# Recognition of a BlaI/MecI/CopY family regulator by a two-helix minibinder

The target is a BlaI/MecI/CopY family transcriptional regulator from Actinomycetota.

Target sequence: MPSSTSATVPRRPPRRSSPVPHSTSAPRLGDLERVVMERLWEAGATDGATVREVHEALEKHREIAYTTVMTVLDRLAKKELVTREREGRAWRYYPADTREAMTAQSMRRTMDDMDLTDRRAALLHFLDGASSAEIDDLKAALAEVEARAGNGEETARRLRDRLRR

The site lies along its C-terminal helices, where leucines and other nonpolar residues are interspersed with charged side chains. The binder is a 73-residue miniprotein that meets this surface with two helices and a short tail.

Starting binder: SSDEEGLEAYRRSVEGALAFVEDLREAALELREEIRRARGRGREAREKEARLERFARFLRRWARRYRRMLRNL

This is the structural model for those sequences.
């Protein structure tokens, strides 16, 4: 039995950046999480879907338990990829945004969690490798974020006016 | 008060979007300047330079819109 118990101290590269958080949602959506999100994007922000409705839609194409769908939707809600509203005794789930907008917001949240050096490197890397289509997707996502900010502007002005009375 | 909290949450949201757009614009301009410094590059490099310039102009317009929203609060 060979005995090779001597371990050298691992060499640490001097330029190693901080690890990327594991909770980055876009590149780490599991297979089921992606399938559920696609169903919600098909239903749209107006209609949404209950656990039963998502389960019924997915059951046509794969074996999946109702409780599995419920667990995935709850996890997506904790990741802020879906929102939900009470509808009687059930929850109705909505995608938090379009696919394009959620990609941009996920990138922004990940970057807000990074130190400044990592954030700059990530933005440069993305831009260096981005296709024209990826840039167009990002533009569309930014336009949706701006539209939402514009929709909230009137509410914010009403709050300001109440505070000034 | 909850009105103060709501207004401040909206302001922070717009400030965050502005900061992200400005960071992205600065990265695009930095990369464009790296390409320009490598004079004599082929067609792909010139096309990428132009794409980054157009993208930076797009981001500048959105930064102006966000700044206007903040001024109007």
């Amino acid at each position: 039995m060979p005995s090779s118990t001597s371990a050298t101290v691992p060499r640490r590269p001097p330029r190693r950046s901080s690890p990327v958080p594991h909770s980055t949602s876009a590149p780490r959506l599991g297979d089921l999480e992606r399938v559920v999100m696609e169903r919600l994007w098909e239903a749209g922000a107006t209609d949404g879907a209950t656990v039963r409705e998502v389960h019924e839609a997915l059951e046509k194409h794969r074996e999946i338990a109702y409780t599995t769908v419920m667990t995935v939707l709850d996890r997506l809600a904790k990741k802020e990829l879906v929102t939900r509203e009470r509808e009687g005794r059930a929850w109705r789930y909505y995608p938090a945004d379009t696919r394009e907008a959620m990609t941009a917001q996920s990138m922004r949240r990940t970057m807000d969690d990074m130190d400044l050096t990592d954030r700059r490197a990530a933005l440069l890397h993305f831009l260096d490798g981005a296709s024209s289509a990826e840039i167009d997707d990002l533009k569309a996502a930014l336009a949706e974020v701006e539209a939402r900010a514009g929709n909230g502007e009137e509410t914010a002005r009403r709050l300001r006016d109440r505070l000034r009375r | 008060s909850s009105d103060e909290e709501g207004l401040e949450a909206y302001r922070r949201s717009v400030e965050g979007a502005l900061a992200f757009v400005e960071d992205l614009r600065e990265a695009a301009l930095e990369l464009r300047e790296e390409i320009r410094r490598a004079r004599g590059r082929g067609r792909e490099a010139r096309e990428k330079e132009a794409r980054l310039e157009r993208f930076a102009r797009f981001l500048r317009r959105w930064a102006r819109r966000y700044r206007r929203m903040l001024r109007n609060l």

All structures and binding effects described here are computed, not measured. Each trial alters the running best, initially the starting binder. Mutations are always in the binder, and residues numbered above 100 belong to the target.

## Trial 1: A27N and K48N

Together, A27N and K48N are predicted to weaken binding greatly, and both are discarded. In the running best, A27 of helix 1 rests against target L123 and L124, while K48 of helix 2 holds target D128 through a salt bridge and a hydrogen bond to its backbone. The variant cannot be placed reliably. Asparagine plausibly suits neither position, being too polar for the leucines and lacking the charge to pair with aspartate.

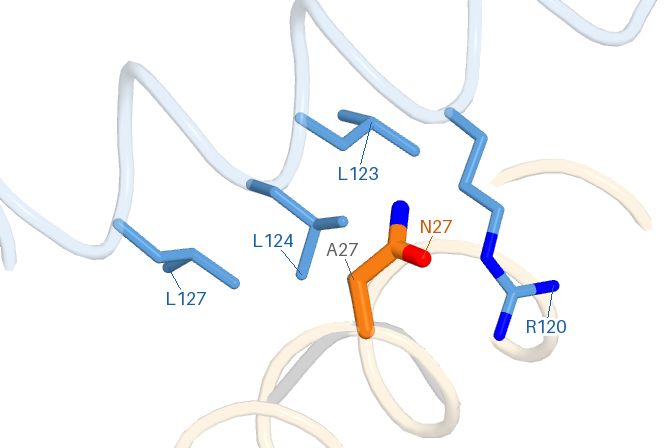
A27N, overlaid on the earlier design's pose near target L123 and L124, with the old side chain gray, the new one orange and target residues blue. In every panel, a dashed line is a polar contact in that particular model; the discussion ignores those that don't recur across predictions.

## Trial 2: E30Q and R68E

With E30Q and R68E, the modelled interface improves, and the variant becomes the running best. Position 30 in helix 1 stays against target L124 but gives up its salt bridge to R120, which now pairs with binder D23 and touches binder E26. Position 68 in helix 2 has no persistent target contact in either form. The rearrangement around R120 may help, as may the shift in overall charge, but neither mutation can be credited alone.

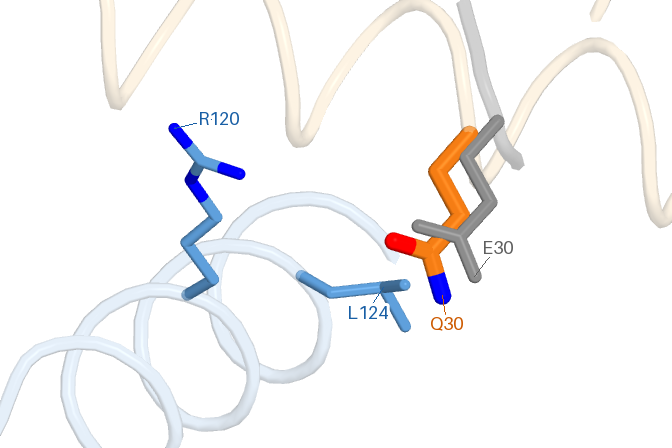
E30Q beside target R120 and L124.

## Trial 3: D3E

D3E makes predicted binding much weaker, so the aspartate stays. Near the start of helix 1, D3 lies against target L159 and L163 and forms a salt bridge with R162. Glutamate keeps the charge and adds only a methylene group, yet no dependable bound arrangement emerges. This suggests that side-chain length matters here, perhaps for positioning the carboxylate.

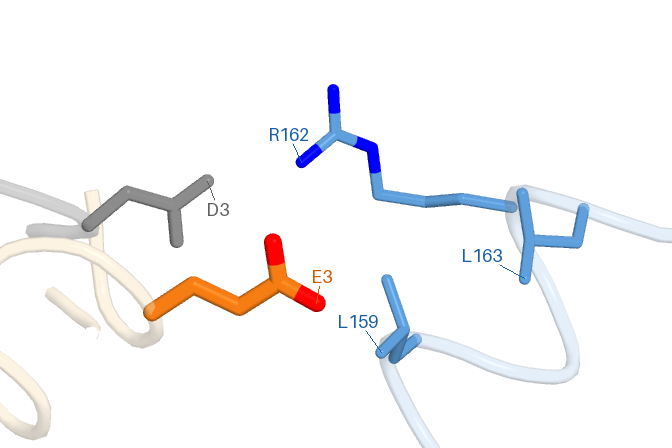
D3E with target L159, R162 and L163.

## Trial 4: E34R

E34R is predicted to strengthen binding and is carried forward. The glutamate in helix 1 only grazes target L124, whereas arginine settles against it, probably using its longer aliphatic stem. Binder D23 also fits more closely against R120, although Q30 loses contact with L124 and L7 with L163. Removing a negative charge in the vicinity of target D128 may contribute.

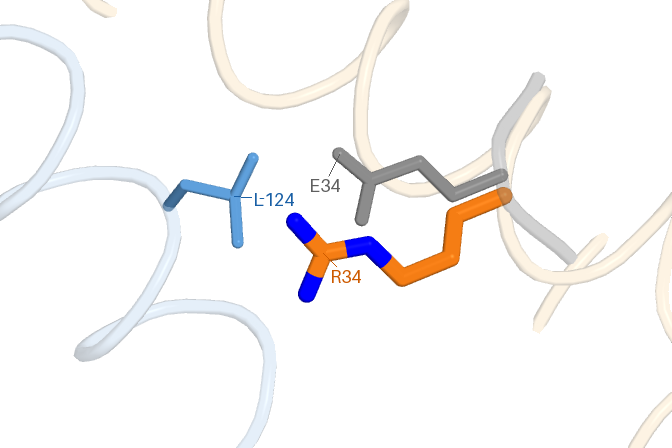
E34R next to target L124.

## Trial 5: Y10K and L31A

When Y10K and L31A are combined, the modelled interface deteriorates sharply, and the running best stands. Both positions lie in helix 1. Y10 covers target A149, G152 and A156 and hydrogen-bonds to the A149 backbone, while L31 contacts L124, L127 and D128. The variant's placement is uncertain. Losing a flat ring over small residues, shortening a nonpolar side chain beside leucines, or both could be responsible.

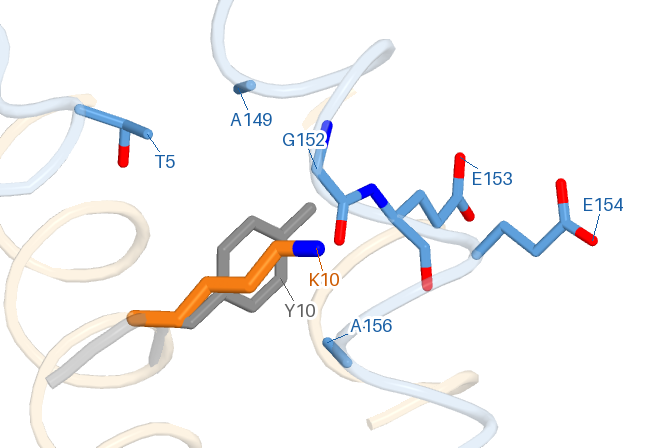
Y10K, superimposed on the earlier design's pose, near target A149, G152, E153 and A156.

## Trial 6: A28F

Predicted binding is far weaker with A28F, which is dropped. A28 in helix 1 makes only glancing contact with target L127, and the phenylalanine variant yields no trustworthy complex. The ring probably needs more room than is available: a light contact does not necessarily mark a cavity.

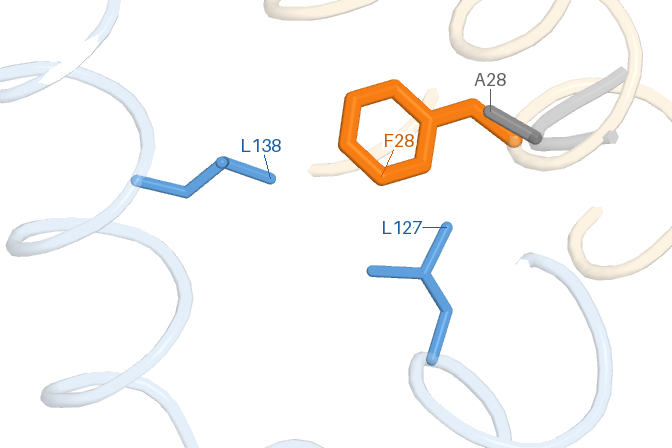
A28F near target L127 and L138.

## Trial 7: V14T and R65I

The pair V14T and R65I is predicted to weaken binding severely and is not kept. V14 in helix 1 merely brushes target A149, while R65 in helix 2 forms salt bridges with E146 and E153. No reliable binding mode is found for the variant. Isoleucine cannot replace those charge pairs, which offers a likely explanation, but the more polar threonine may also carry a cost.

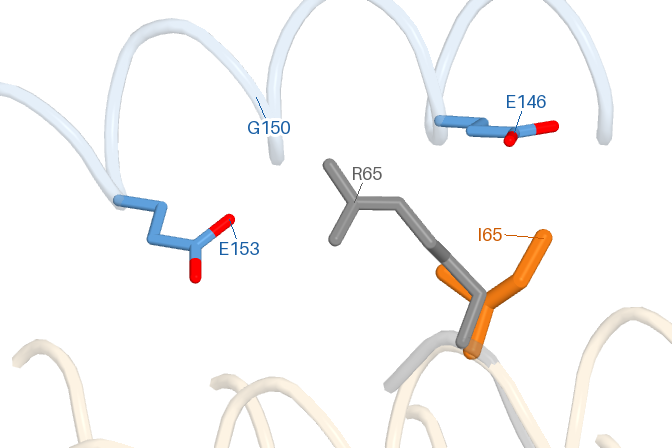
R65I with target E146, G150 and E153.

## Trial 8: F55L

The modelled interface improves with F55L, giving a new running best. F55 in helix 2 touches target L127, I135, L138 and K139; leucine retains only I135 and K139. Elsewhere, binder R34 trades L124 for a salt bridge with D128, Q30 returns to L124, and F20 leaves L142. The Y10 hydrogen bond moves from the backbone of A149 to that of E153. The reduced local contact does not explain the gain, although a smaller side chain may let the helices seat better.

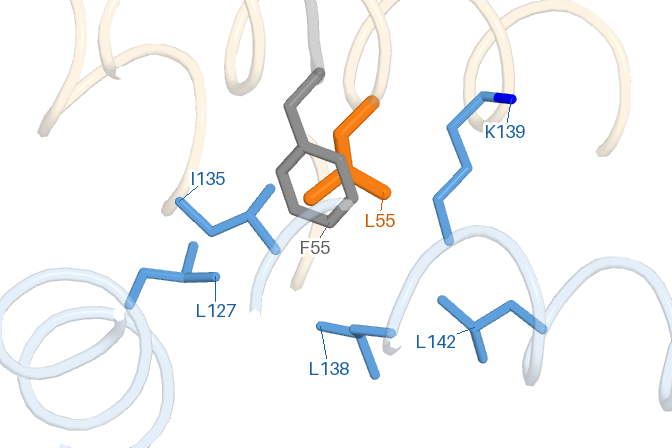
F55L among target L127, I135, L138, K139 and L142.

## Trial 9: L24I and L55F

Combining L24I with L55F makes predicted binding much weaker, so both leucines remain. Phenylalanine recovers its former contacts. In helix 1, position 24 keeps target L123 but exchanges L127 for L142, and binder F20 loses L123. Reversing F55L presumably accounts for some of the decline, but its size suggests that β-branched isoleucine also fits less well than leucine at position 24.

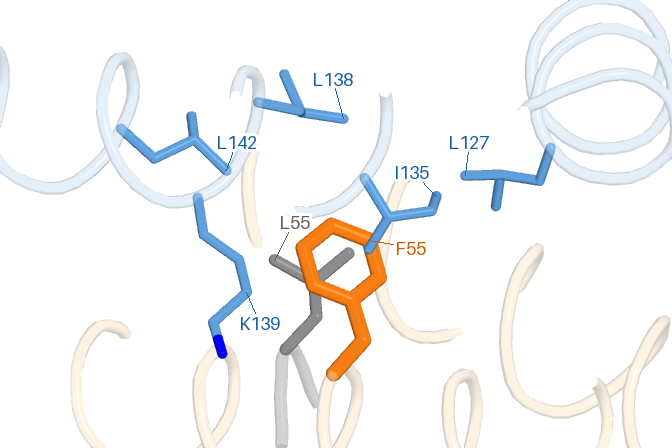
L55F among target L127, I135, L138, K139 and L142.

## Trial 10: Y10R and L31F

With Y10R and L31F, the modelled interface deteriorates greatly, and neither is retained. In the running best, Y10 lies across target G152, E153 and A156, and L31 meets L124, L127 and D128. The variant has no well-defined position on the target. Arginine may be a poor substitute for the aromatic ring, and phenylalanine may crowd the leucine patch. As in trial 5, the two effects cannot be separated.

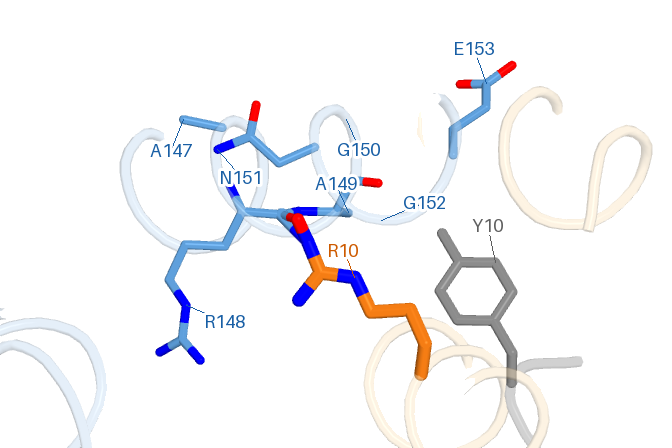
Y10R beside the target stretch from A147 to E153.

## Trial 11: W62K and N72D

Predicted binding is stronger with W62K and N72D, and both enter the running best. W62 in helix 2 contacts target L142, V145 and E146; lysine instead lies along A143 and E146. In the tail, position 72 keeps its backbone hydrogen bond to R164 and loses the one to R160. Binder F20 regains L142, Y10 bonds to the A149 backbone again, and R34 returns from D128 to L124. Both new charges may complement their surroundings, although neither forms a salt bridge and their contributions are unresolved.

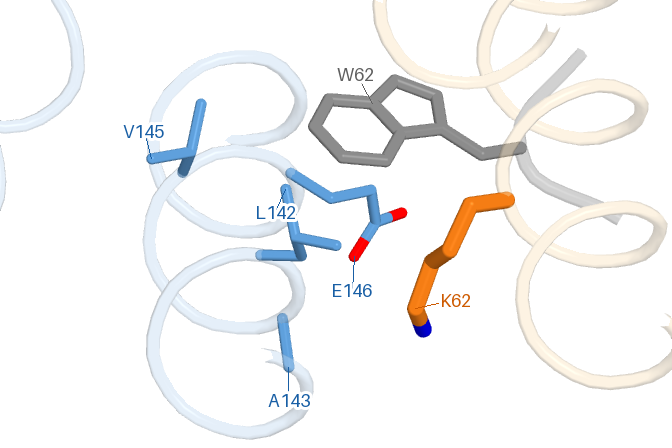
W62K with target L142, A143, V145 and E146.

## Trial 12: G6A and A17N

G6A and A17N leave predicted binding about the same, and the running best is retained. In helix 1, alanine at position 6 skims target L159 just as glycine does, while asparagine at 17 turns a faint contact with R108 into a hydrogen bond. Binder L7 gains contact with L159, and L73 with A156. The new hydrogen bond may only repay the cost of displacing water from its partners.

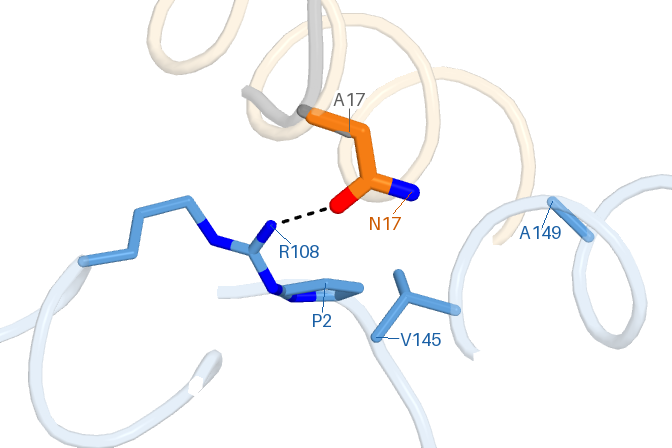
A17N near target R108, V145 and A149.

## Trial 13: A17N and Q30E

The modelled interface is essentially unchanged by A17N with Q30E, and the pair is set aside. N17 again hydrogen-bonds to target R108. Position 30 rests on L124 as either amide or acid, without recovering its original salt bridge to R120. Unless the mutations offset each other, charge at position 30 appears to matter little in this background.

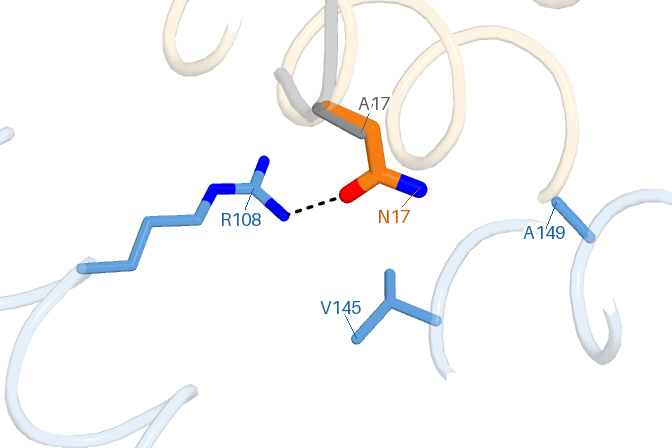
A17N with target R108, V145 and A149.

## Trial 14: G6A

On its own, G6A has no appreciable effect on predicted binding and is not adopted. Contact with target L159 remains marginal, and the added L7 and L73 contacts of trial 12 reappear. They therefore follow from the alanine but bring no evident benefit. The comparison also suggests that A17N is neutral.

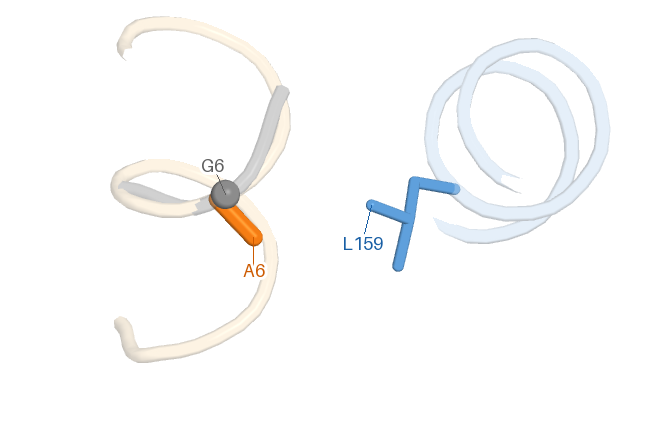
G6A beside target L159.

## Trial 15: E26Q

Predicted binding holds roughly steady with E26Q, so the running best keeps its glutamate. E26 in helix 1 scarcely reaches target R120, whereas glutamine lies against it. Closer contact may balance a loss of electrostatic attraction, or the position may simply be peripheral.

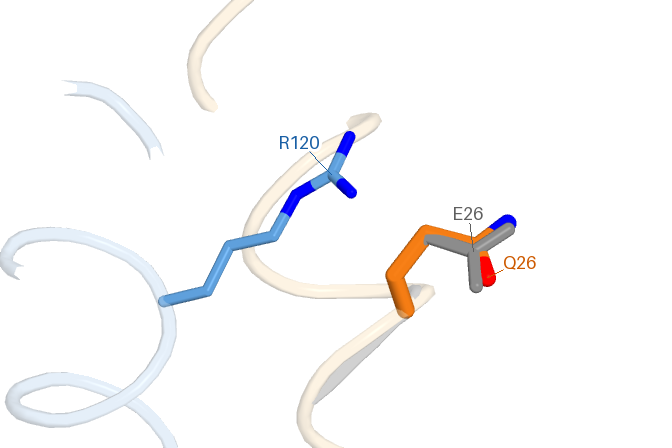
E26Q next to target R120.

## Trial 16: F58N

F58N is predicted to weaken binding substantially and is rejected. The F58 ring in helix 2 leans on target K139 and L142, while asparagine makes no lasting contact. The salt bridges from binder K48 to D128 and from R65 to E146 also disappear, and binder R54 approaches the similarly charged K139. New hydrogen bonds from K48 to the target backbone do not compensate. The ring probably both buries nonpolar surface and keeps helix 2 aligned.

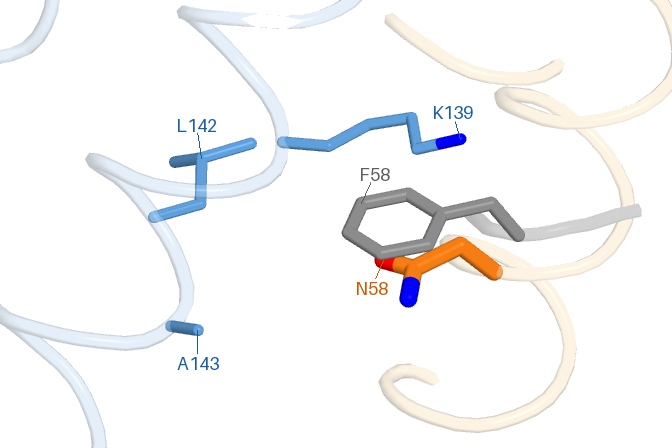
F58N with target K139, L142 and A143.

## The resulting binder

The overall best is the design from trial 11, carrying E30Q, E34R, F55L, W62K, R68E and N72D. Its interface is modelled with confidence, and its predicted binding is much stronger than that of the starting binder.

Final binder: SSDEEGLEAYRRSVEGALAFVEDLREAALQLRERIRRARGRGREAREKEARLERLARFLRRKARRYREMLRDL

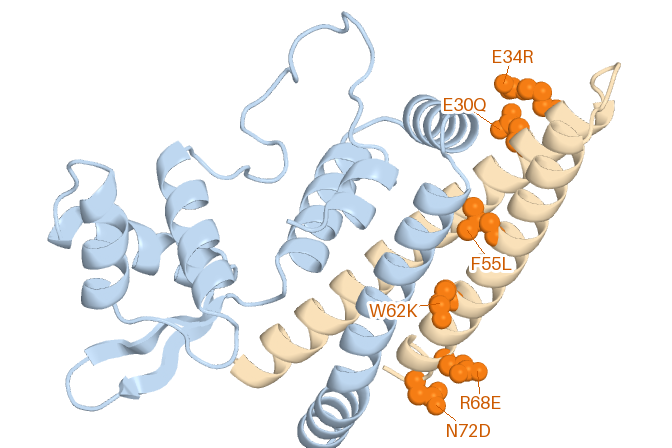
The final complex, with the target pale blue, the binder pale orange and side chains that differ from the start as orange spheres.

## What this target wants from a binder

The predictions favor a closely fitted nonpolar face. Binder F20, L24, A27 and L31 cover the patch around target L123, L124 and L127, while L55 and F58 meet I135, K139 and L142. Size preferences are local: alanine is preferred to phenylalanine at 28, leucine to phenylalanine at 55, and phenylalanine to asparagine at 58. Paired mutations suggest keeping tyrosine at 10, alanine at 27 and leucines at 24 and 31.

Around this face, the predictions favor complementary charges with suitable reach: binder D3 for target R162, D23 for R119 and R120, K48 for D128, and R65 for E146 and E153. Arginine is preferred to glutamate at 34, while K62, E68 and D72 have support only from combinations. Positions 6, 17, 26 and 30 tolerate the substitutions tried.

The changes predicted to be most clearly worth avoiding are lengthening D3, adding a bulky ring at 28 and making position 58 small and polar. Extra peripheral contacts do not by themselves ensure stronger predicted binding.